RelG is a bacterial toxin of the RelE family. The site considered here spans the edge and face of its β-sheet and the neighbouring helices, and it mixes aliphatic side chains with charged ones.

The target sequence is: MAWRAELSPRALKQLSKLDKPTARRIIDYLRETASGEDPRSRGKGLTGNLAGLWRYRVGNYRIIASIEDDELLILAINIDHRSRIYR

The starting binder, a nanobody (VHH) of 124 residues, is: QVQLVESGGGLVQPGGSLRLSCAASGFSFQYRIMNWVRQPPGKGLEWVSGISDDGRSTTYADSVEGRFTIIRDNDKKMVYLQMTSLKTEDTAVYYCARESGRIPDDITKTLDVEGQGTQVTVSS

In silico complex, binder last:
Amino acid sequence: MAWRAELSPRALKQLSKLDKPTARRIIDYLRETASGEDPRSRGKGLTGNLAGLWRYRVGNYRIIASIEDDELLILAINIDHRSRIYR
Amino acid sequence: QVQLVESGGGLVQPGGSLRLSCAASGFSFQYRIMNWVRQPPGKGLEWVSGISDDGRSTTYADSVEGRFTIIRDNDKKMVYLQMTSLKTEDTAVYYCARESGRIPDDITKTLDVEGQGTQVTVSS
């Protein structure tokens, strides 16, 4: 019926290392995305070795998610700072 | 469909050994913490053991530590529980369970028990 968002153990650990305001922005973004009708209305589908996964951006952070259609679940599996791309 | 299929239970004498198996399908197994829980006769569910998504961290209830070993194989999407030195109090239906993902503001975990379980009976 309604989508929900969850974090994998890895993503949860990554999020716990961020300052609280940044972590809240990411959580709010995921909840807002799940409250919509289509989790793919934001972000971008990934290709190559990440084919089948989805990417969202919140500020300087990239969120990789597995969208589990049968469960109506957005599972965040990786949260990383875009500074590595910047280099 | 999420499916968890337990097997390997049976009747053993005290001190005996069994290995339980759990076959998982219908979800991204490699990203999930997996657990074993059990339901002794006439009692509620009791947590037994957990294993991290990559298999590197394991946890055990005090009552089974040193006797039970949890193992996973992400390629085969399997979880195992190797039980040794079994006691009559280990008699229960054993279920494998997928741990819910978390949002930090909501610290509640849930364990998804989807399978039929496998009966372990330890009796002399």

Residues are numbered sequentially along each chain, without an antibody numbering scheme. Every structure and every judgement of binding below comes from computation, and none from experiment. Each variant is made from, and compared with, the best binder design so far, called the parent.

The first variant is Y31R + R98Y. In the starting design, Y31 rests against target L75 and I77, while R98 forms a salt bridge with target E71 and lies near the like-charged R4. The variant is expected to be a much weaker binder and is set aside. It cannot be placed reliably on the target, so its contacts are unknown, but giving up a hydrophobic contact and an ion pair together is a plausible cause.

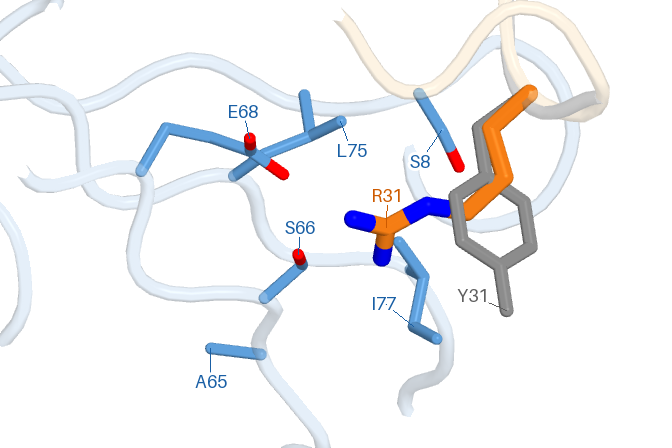
Y31R, overlaid on the parent's pose near target E68, L75 and I77, with the old side chain in gray, the new one in orange and target residues in blue. In every panel, a dashed line is a polar contact in that particular model; the text goes by what most predictions agree on, which may be fewer bonds.

G101W + I103D alters the binder's third hypervariable loop (CDR3), where the backbone of G101 hydrogen-bonds to target E6 and I103 touches target A5. The pair is predicted to be harmless but no help, and the parent stays. W101 reaches target L7 and L12, D103 pairs with target R31, and binder D105 gains a salt bridge to target R24. These additions may be offset by the loss of the old contacts, including that of binder P104 with target L12.

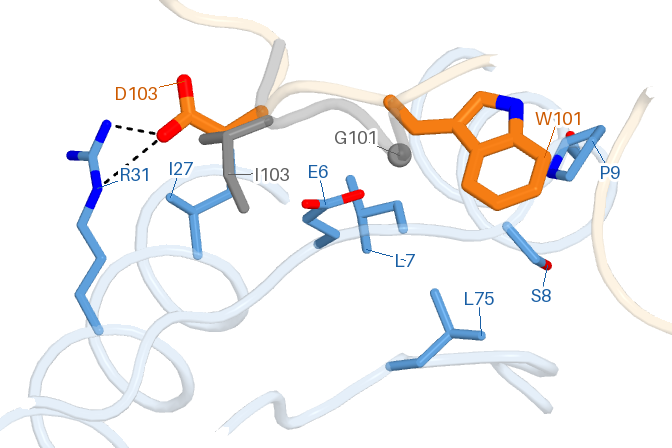
G101W + I103D, with target E6, L7, P9, I27 and R31.

In R32Y + R102W, two arginines become aromatic. R32 forms a salt bridge with target E6, and R102 shares a main-chain hydrogen bond with target L7 while touching L12. This variant is expected to be a stronger binder and becomes the parent. Y32 lies against target L75, and W102 keeps the hydrogen bond while covering target L7, L12 and I27. Binder I103 now meets target E6, although P104 leaves target L12 and L15. Burial of nonpolar surface probably accounts for the gain, but neither substitution can be credited alone.

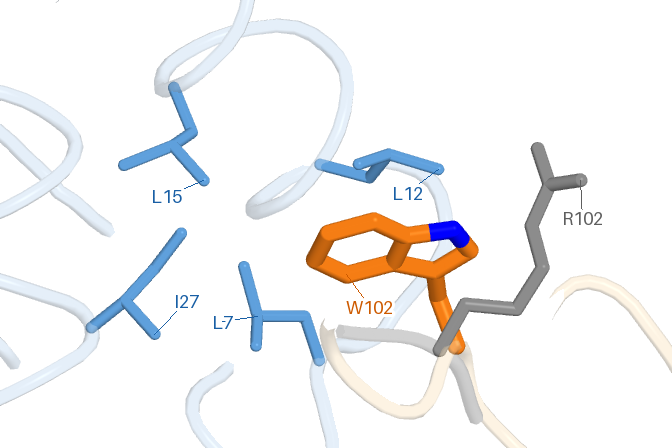
R102W beside target L7, L12, L15 and I27.

Y31L + W102T replaces the ring that covers target L75 and I77 and the one that covers target L7, L12 and I27. The combination is predicted to be very harmful and is not kept. No dependable model of the complex emerges, perhaps because the smaller side chains leave both hydrophobic patches poorly filled.

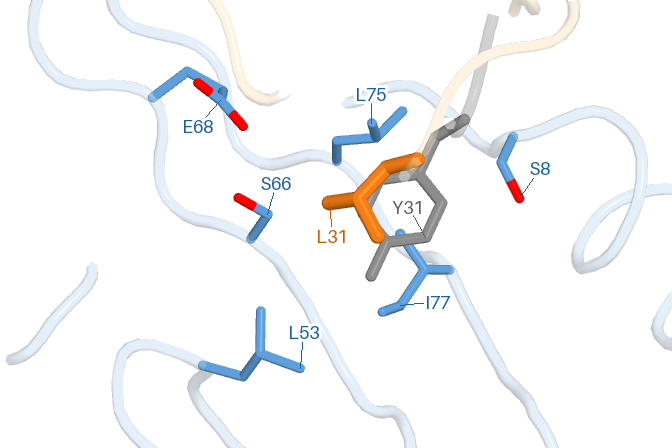
Y31L with target S66, E68, L75 and I77.

Binder D53 contacts target P9, and R98 still pairs with target E71. Changing both, as D53S + R98W, is expected to give a far weaker binder, so the parent stands. The binding geometry is again uncertain. Tryptophan cannot form the salt bridge, which suggests one cause, though a contribution from position 53 cannot be excluded.

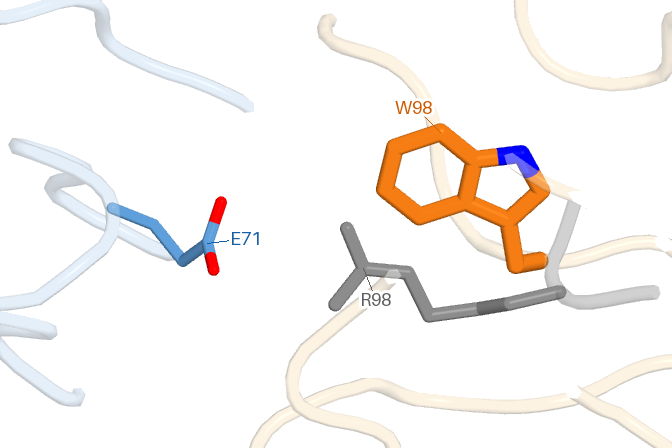
R98W and target E71.

S28A + Y32T acts on the first hypervariable loop, where S28 hydrogen-bonds to target E68 and Y32 leans on target L75. These substitutions are predicted to be strongly harmful and are dropped. The model settles on no trustworthy arrangement, so only chemistry suggests a reason: alanine lacks the hydroxyl, and threonine may be too short to reach the leucine.

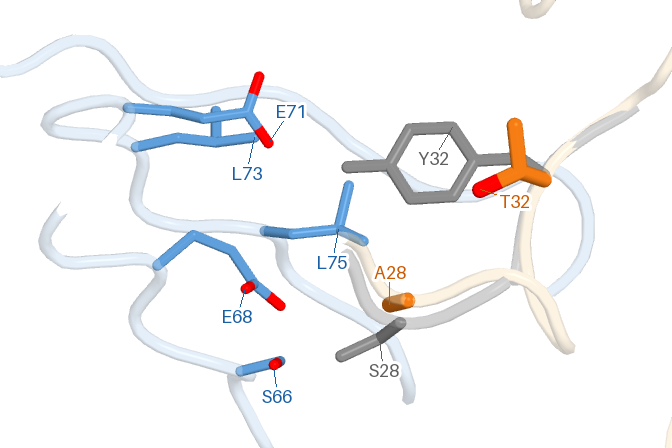
S28A + Y32T, overlaid on the parent's pose, with target E68, L73 and L75.

G101Y + P104G returns to CDR3. G101 offers only its backbone hydrogen bond to target E6, whereas P104 sits against target L7 and I27 and bonds through its backbone to target R31. A much stronger binder is expected, and both substitutions are carried forward. Y101 lies across target L7, P9 and L12 and takes over the main-chain bond to L7 from binder W102, which moves from target L12 to E6. G104 retains the bond to target R31, and binder I103 gains both packing and a main-chain bond with target A5. The loop seems to realign along the target strand, possibly because glycine frees the backbone while tyrosine fills the hydrophobic surface.

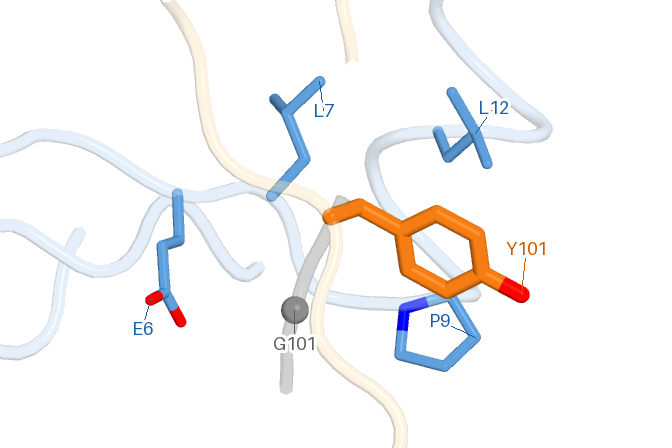
G101Y among target E6, L7, P9 and L12.

In this parent, W102 touches only target E6, and L111 has no persistent contact with the target. W102R + L111I is predicted to be very helpful, and the variant becomes the parent. Binder I103 gains contact with target R31, but I111 remains out of steady contact and R102 lies near the like-charged target R4. These contacts do not explain so large a gain.

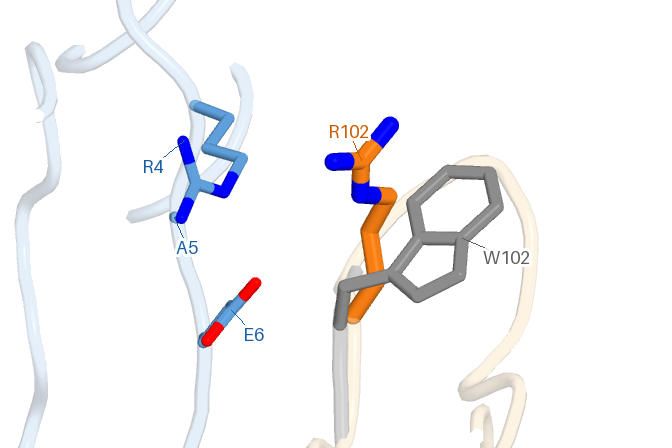
W102R alongside target R4, A5 and E6.

Y32R + R102Y exchanges the tyrosine on target L75 and the arginine near target R4. Predicted binding is essentially unchanged, and the parent is retained. R32 recovers the salt bridge to target E6 but itself approaches R4, while Y102 lies against that same target arginine and binder I103 loses touch with target R31. The gains and losses may simply cancel.

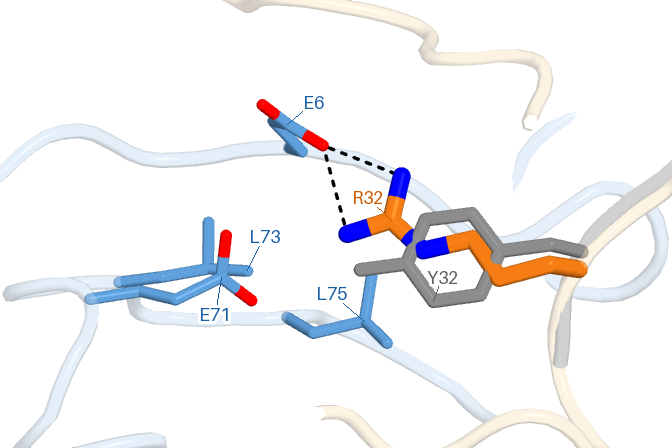
Y32R with target E6, E71, L73 and L75.

R98Y + S100G changes the binder's ionic partner for target E71 together with a serine that only grazes target E6. The result is expected to be a much weaker binder and is discarded. Y98 makes no lasting contact, and G100 is as marginal as the serine was. A new backbone hydrogen bond from binder V2 to target E71 apparently does not compensate. Loss of the salt bridge is the likeliest cause, consistent with both earlier replacements of R98, although none of them was made alone.

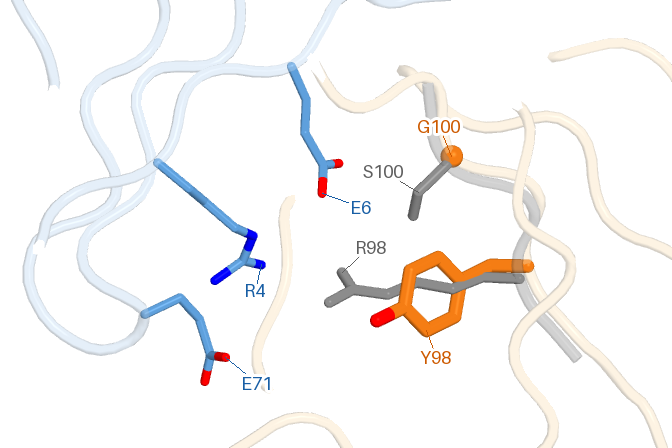
R98Y + S100G near target R4, E6 and E71.

D53E + I107V lengthens one side chain and shortens another. In the parent, D53 only brushes target P9, and I107 nestles against target L7, L12 and I27. The substitutions are predicted to be harmless, with no advantage, and are not adopted. E53 reaches target P9 more fully, while V107 holds target L7 and I27 but releases L12. Binder Y101 also covers that leucine, which may make the loss tolerable.

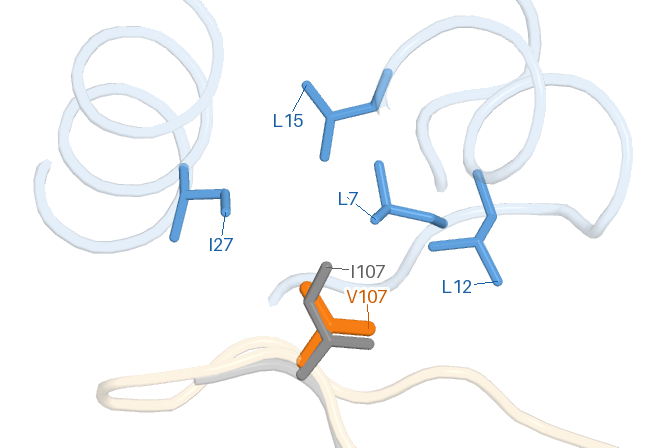
I107V facing target L7, L12, L15 and I27.

I107V + I111L trims the same isoleucine on target L7, L12 and I27 and restores leucine at position 111, which has no stable target contact. This variant is expected to be neither a stronger nor a weaker binder, leaving the parent in place. V107 again gives up only target L12, and L111 gains no contact. Since both variants containing V107 are neutral, the choice of leucine or isoleucine at 111 seems to matter little. That points indirectly to W102R as the main source of the gain from W102R + L111I.

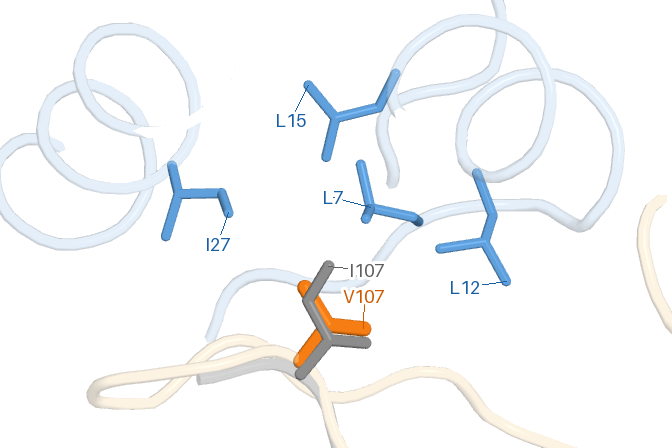
I107V in the I107V + I111L variant, with target L7, L12, L15 and I27.

Y31W + I103Y enlarges two interface residues. Y31 covers target L75 and I77, and I103 bonds to the main chain of target A5 while fitting among A5, L7, L30 and R31. The pair is predicted to be very harmful and is rejected. W31 keeps the same partners, but Y103 loses target A5 and L30 and lies against L7, I27 and R31. Binder D105 and D106 lose their hydrogen bond and salt bridge to target R24, and I107 leaves target L7. The pattern suggests that the bulky ring at 103 displaces the loop, though W31 may share the cost.

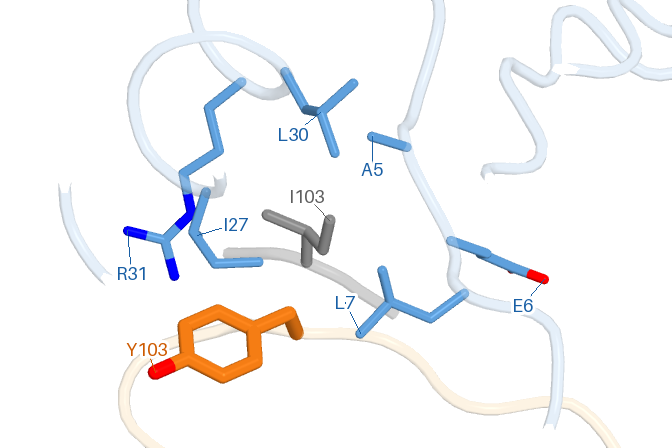
I103Y among target A5, L7, I27, L30 and R31.

With Y32Q + D105G, the binder changes the ring on target L75 and a residue whose backbone hydrogen-bonds to target R24. A weaker binder is expected, so the parent is unchanged. Q32 scarcely reaches target L75, and G105 has only a glancing contact with target R31. Binder I103 also loses its contact with target R31, and D106 its salt bridge with target R24. Poorer hydrophobic cover may contribute, as may the flexibility of consecutive glycines at 104 and 105.

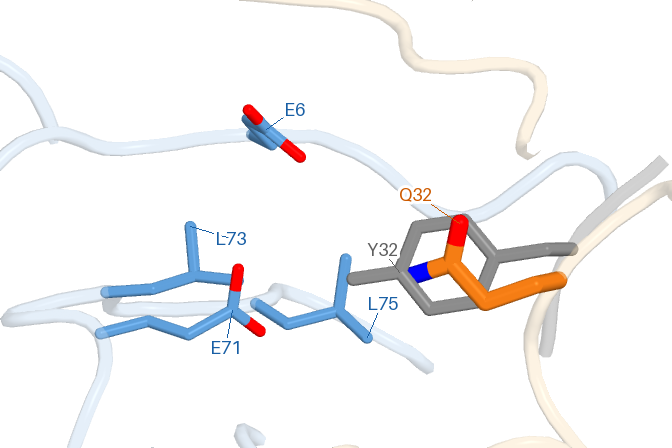
Y32Q beside target E6, E71, L73 and L75.

Y101M + I107W concerns two residues that share target L7 and L12, with Y101 also bonding to the L7 main chain and I107 also touching target I27. The change is predicted to be harmful and is not carried forward. M101 preserves the tyrosine's contacts, whereas W107 loses target I27, and the salt bridge from binder D106 to target R24 disappears. Tryptophan may be too large for a space that accepts isoleucine or valine, and methionine may pack less firmly than a ring.

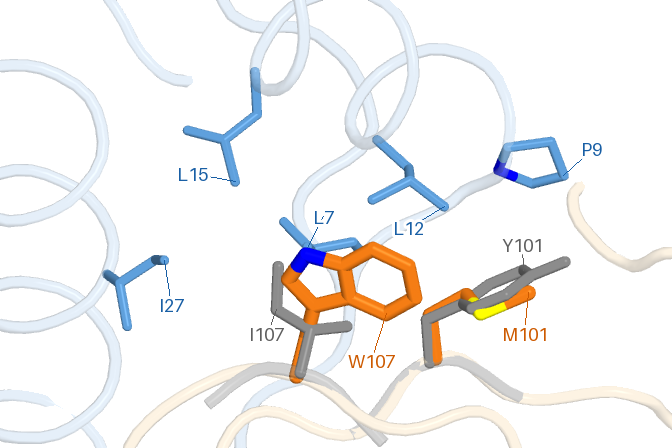
Y101M + I107W with target L7, P9, L12, L15 and I27.

D53F + G104Q replaces the aspartate at the margin of target P9 and the glycine whose backbone bonds to target R31. This variant is expected to be a weaker binder, and the parent is kept. F53 finds no stable partner, and Q104 maintains the backbone bond, so the contacts say little about the decline. The loop may prefer a conformation that glycine adopts more easily, or an unburied phenylalanine may be unfavourable.

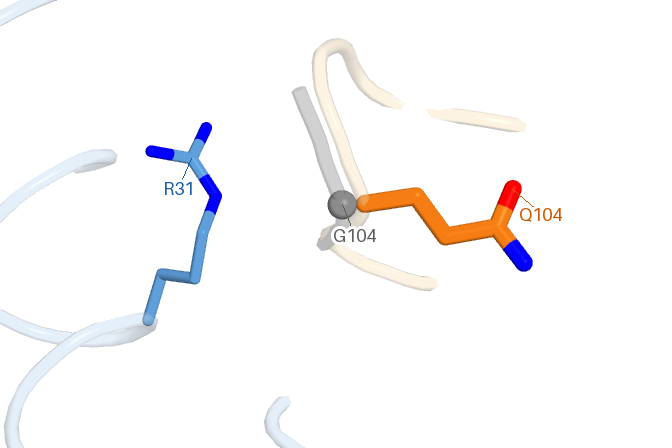
G104Q next to target R31.

The best design overall is therefore the parent established by W102R + L111I. It differs from the start by R32Y + G101Y + P104G + L111I, position 102 having returned to arginine. Its interface is modelled with confidence, and it is expected to be a much stronger binder than the starting design.

Its sequence is: QVQLVESGGGLVQPGGSLRLSCAASGFSFQYYIMNWVRQPPGKGLEWVSGISDDGRSTTYADSVEGRFTIIRDNDKKMVYLQMTSLKTEDTAVYYCARESYRIGDDITKTIDVEGQGTQVTVSS

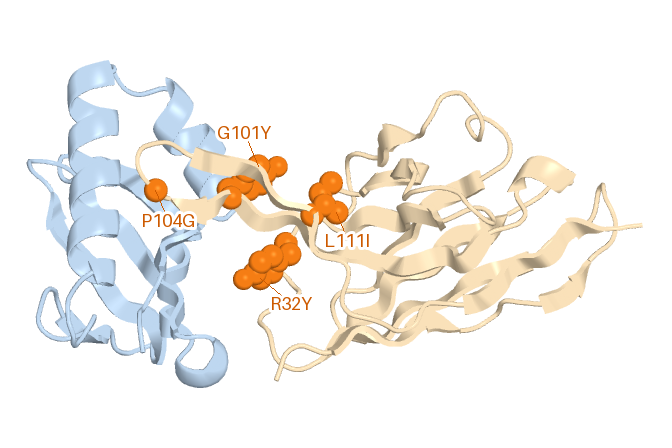
The whole final complex, with the target in pale blue, the binder in pale orange and the side chains that differ from the start as orange spheres.

The predictions favor a binder whose CDR3 pairs with the edge of the RelG sheet while covering the adjacent hydrophobic surface. Binder positions 101 and 103 supply main-chain hydrogen bonds to target L7 and A5. The favored side chains are tyrosine at 101, isoleucine at 103 and a compact aliphatic residue, isoleucine or valine, at 107. Glycine at 104 accompanies this arrangement, and D105 and D106 tie the loop to target R24. Elsewhere, the predictions favor arginine at 98 opposite target E71, tyrosines at 31 and 32 over the patch formed by target L75 and I77, and serine at 28 beside target E68.

There is some latitude for conservative changes at binder positions 53 and 111. Once Y101 is present, arginine appears preferable to tryptophan at 102, and tyrosine is tolerated there together with arginine at 32. Because the substitutions come in pairs, these individual preferences remain inferences. With that qualification, the predictions argue against aromatic replacements for R98, replacement of Y31, smaller neutral polar residues at 32, large rings at 103 or 107, and changes that separate the loop from target R24.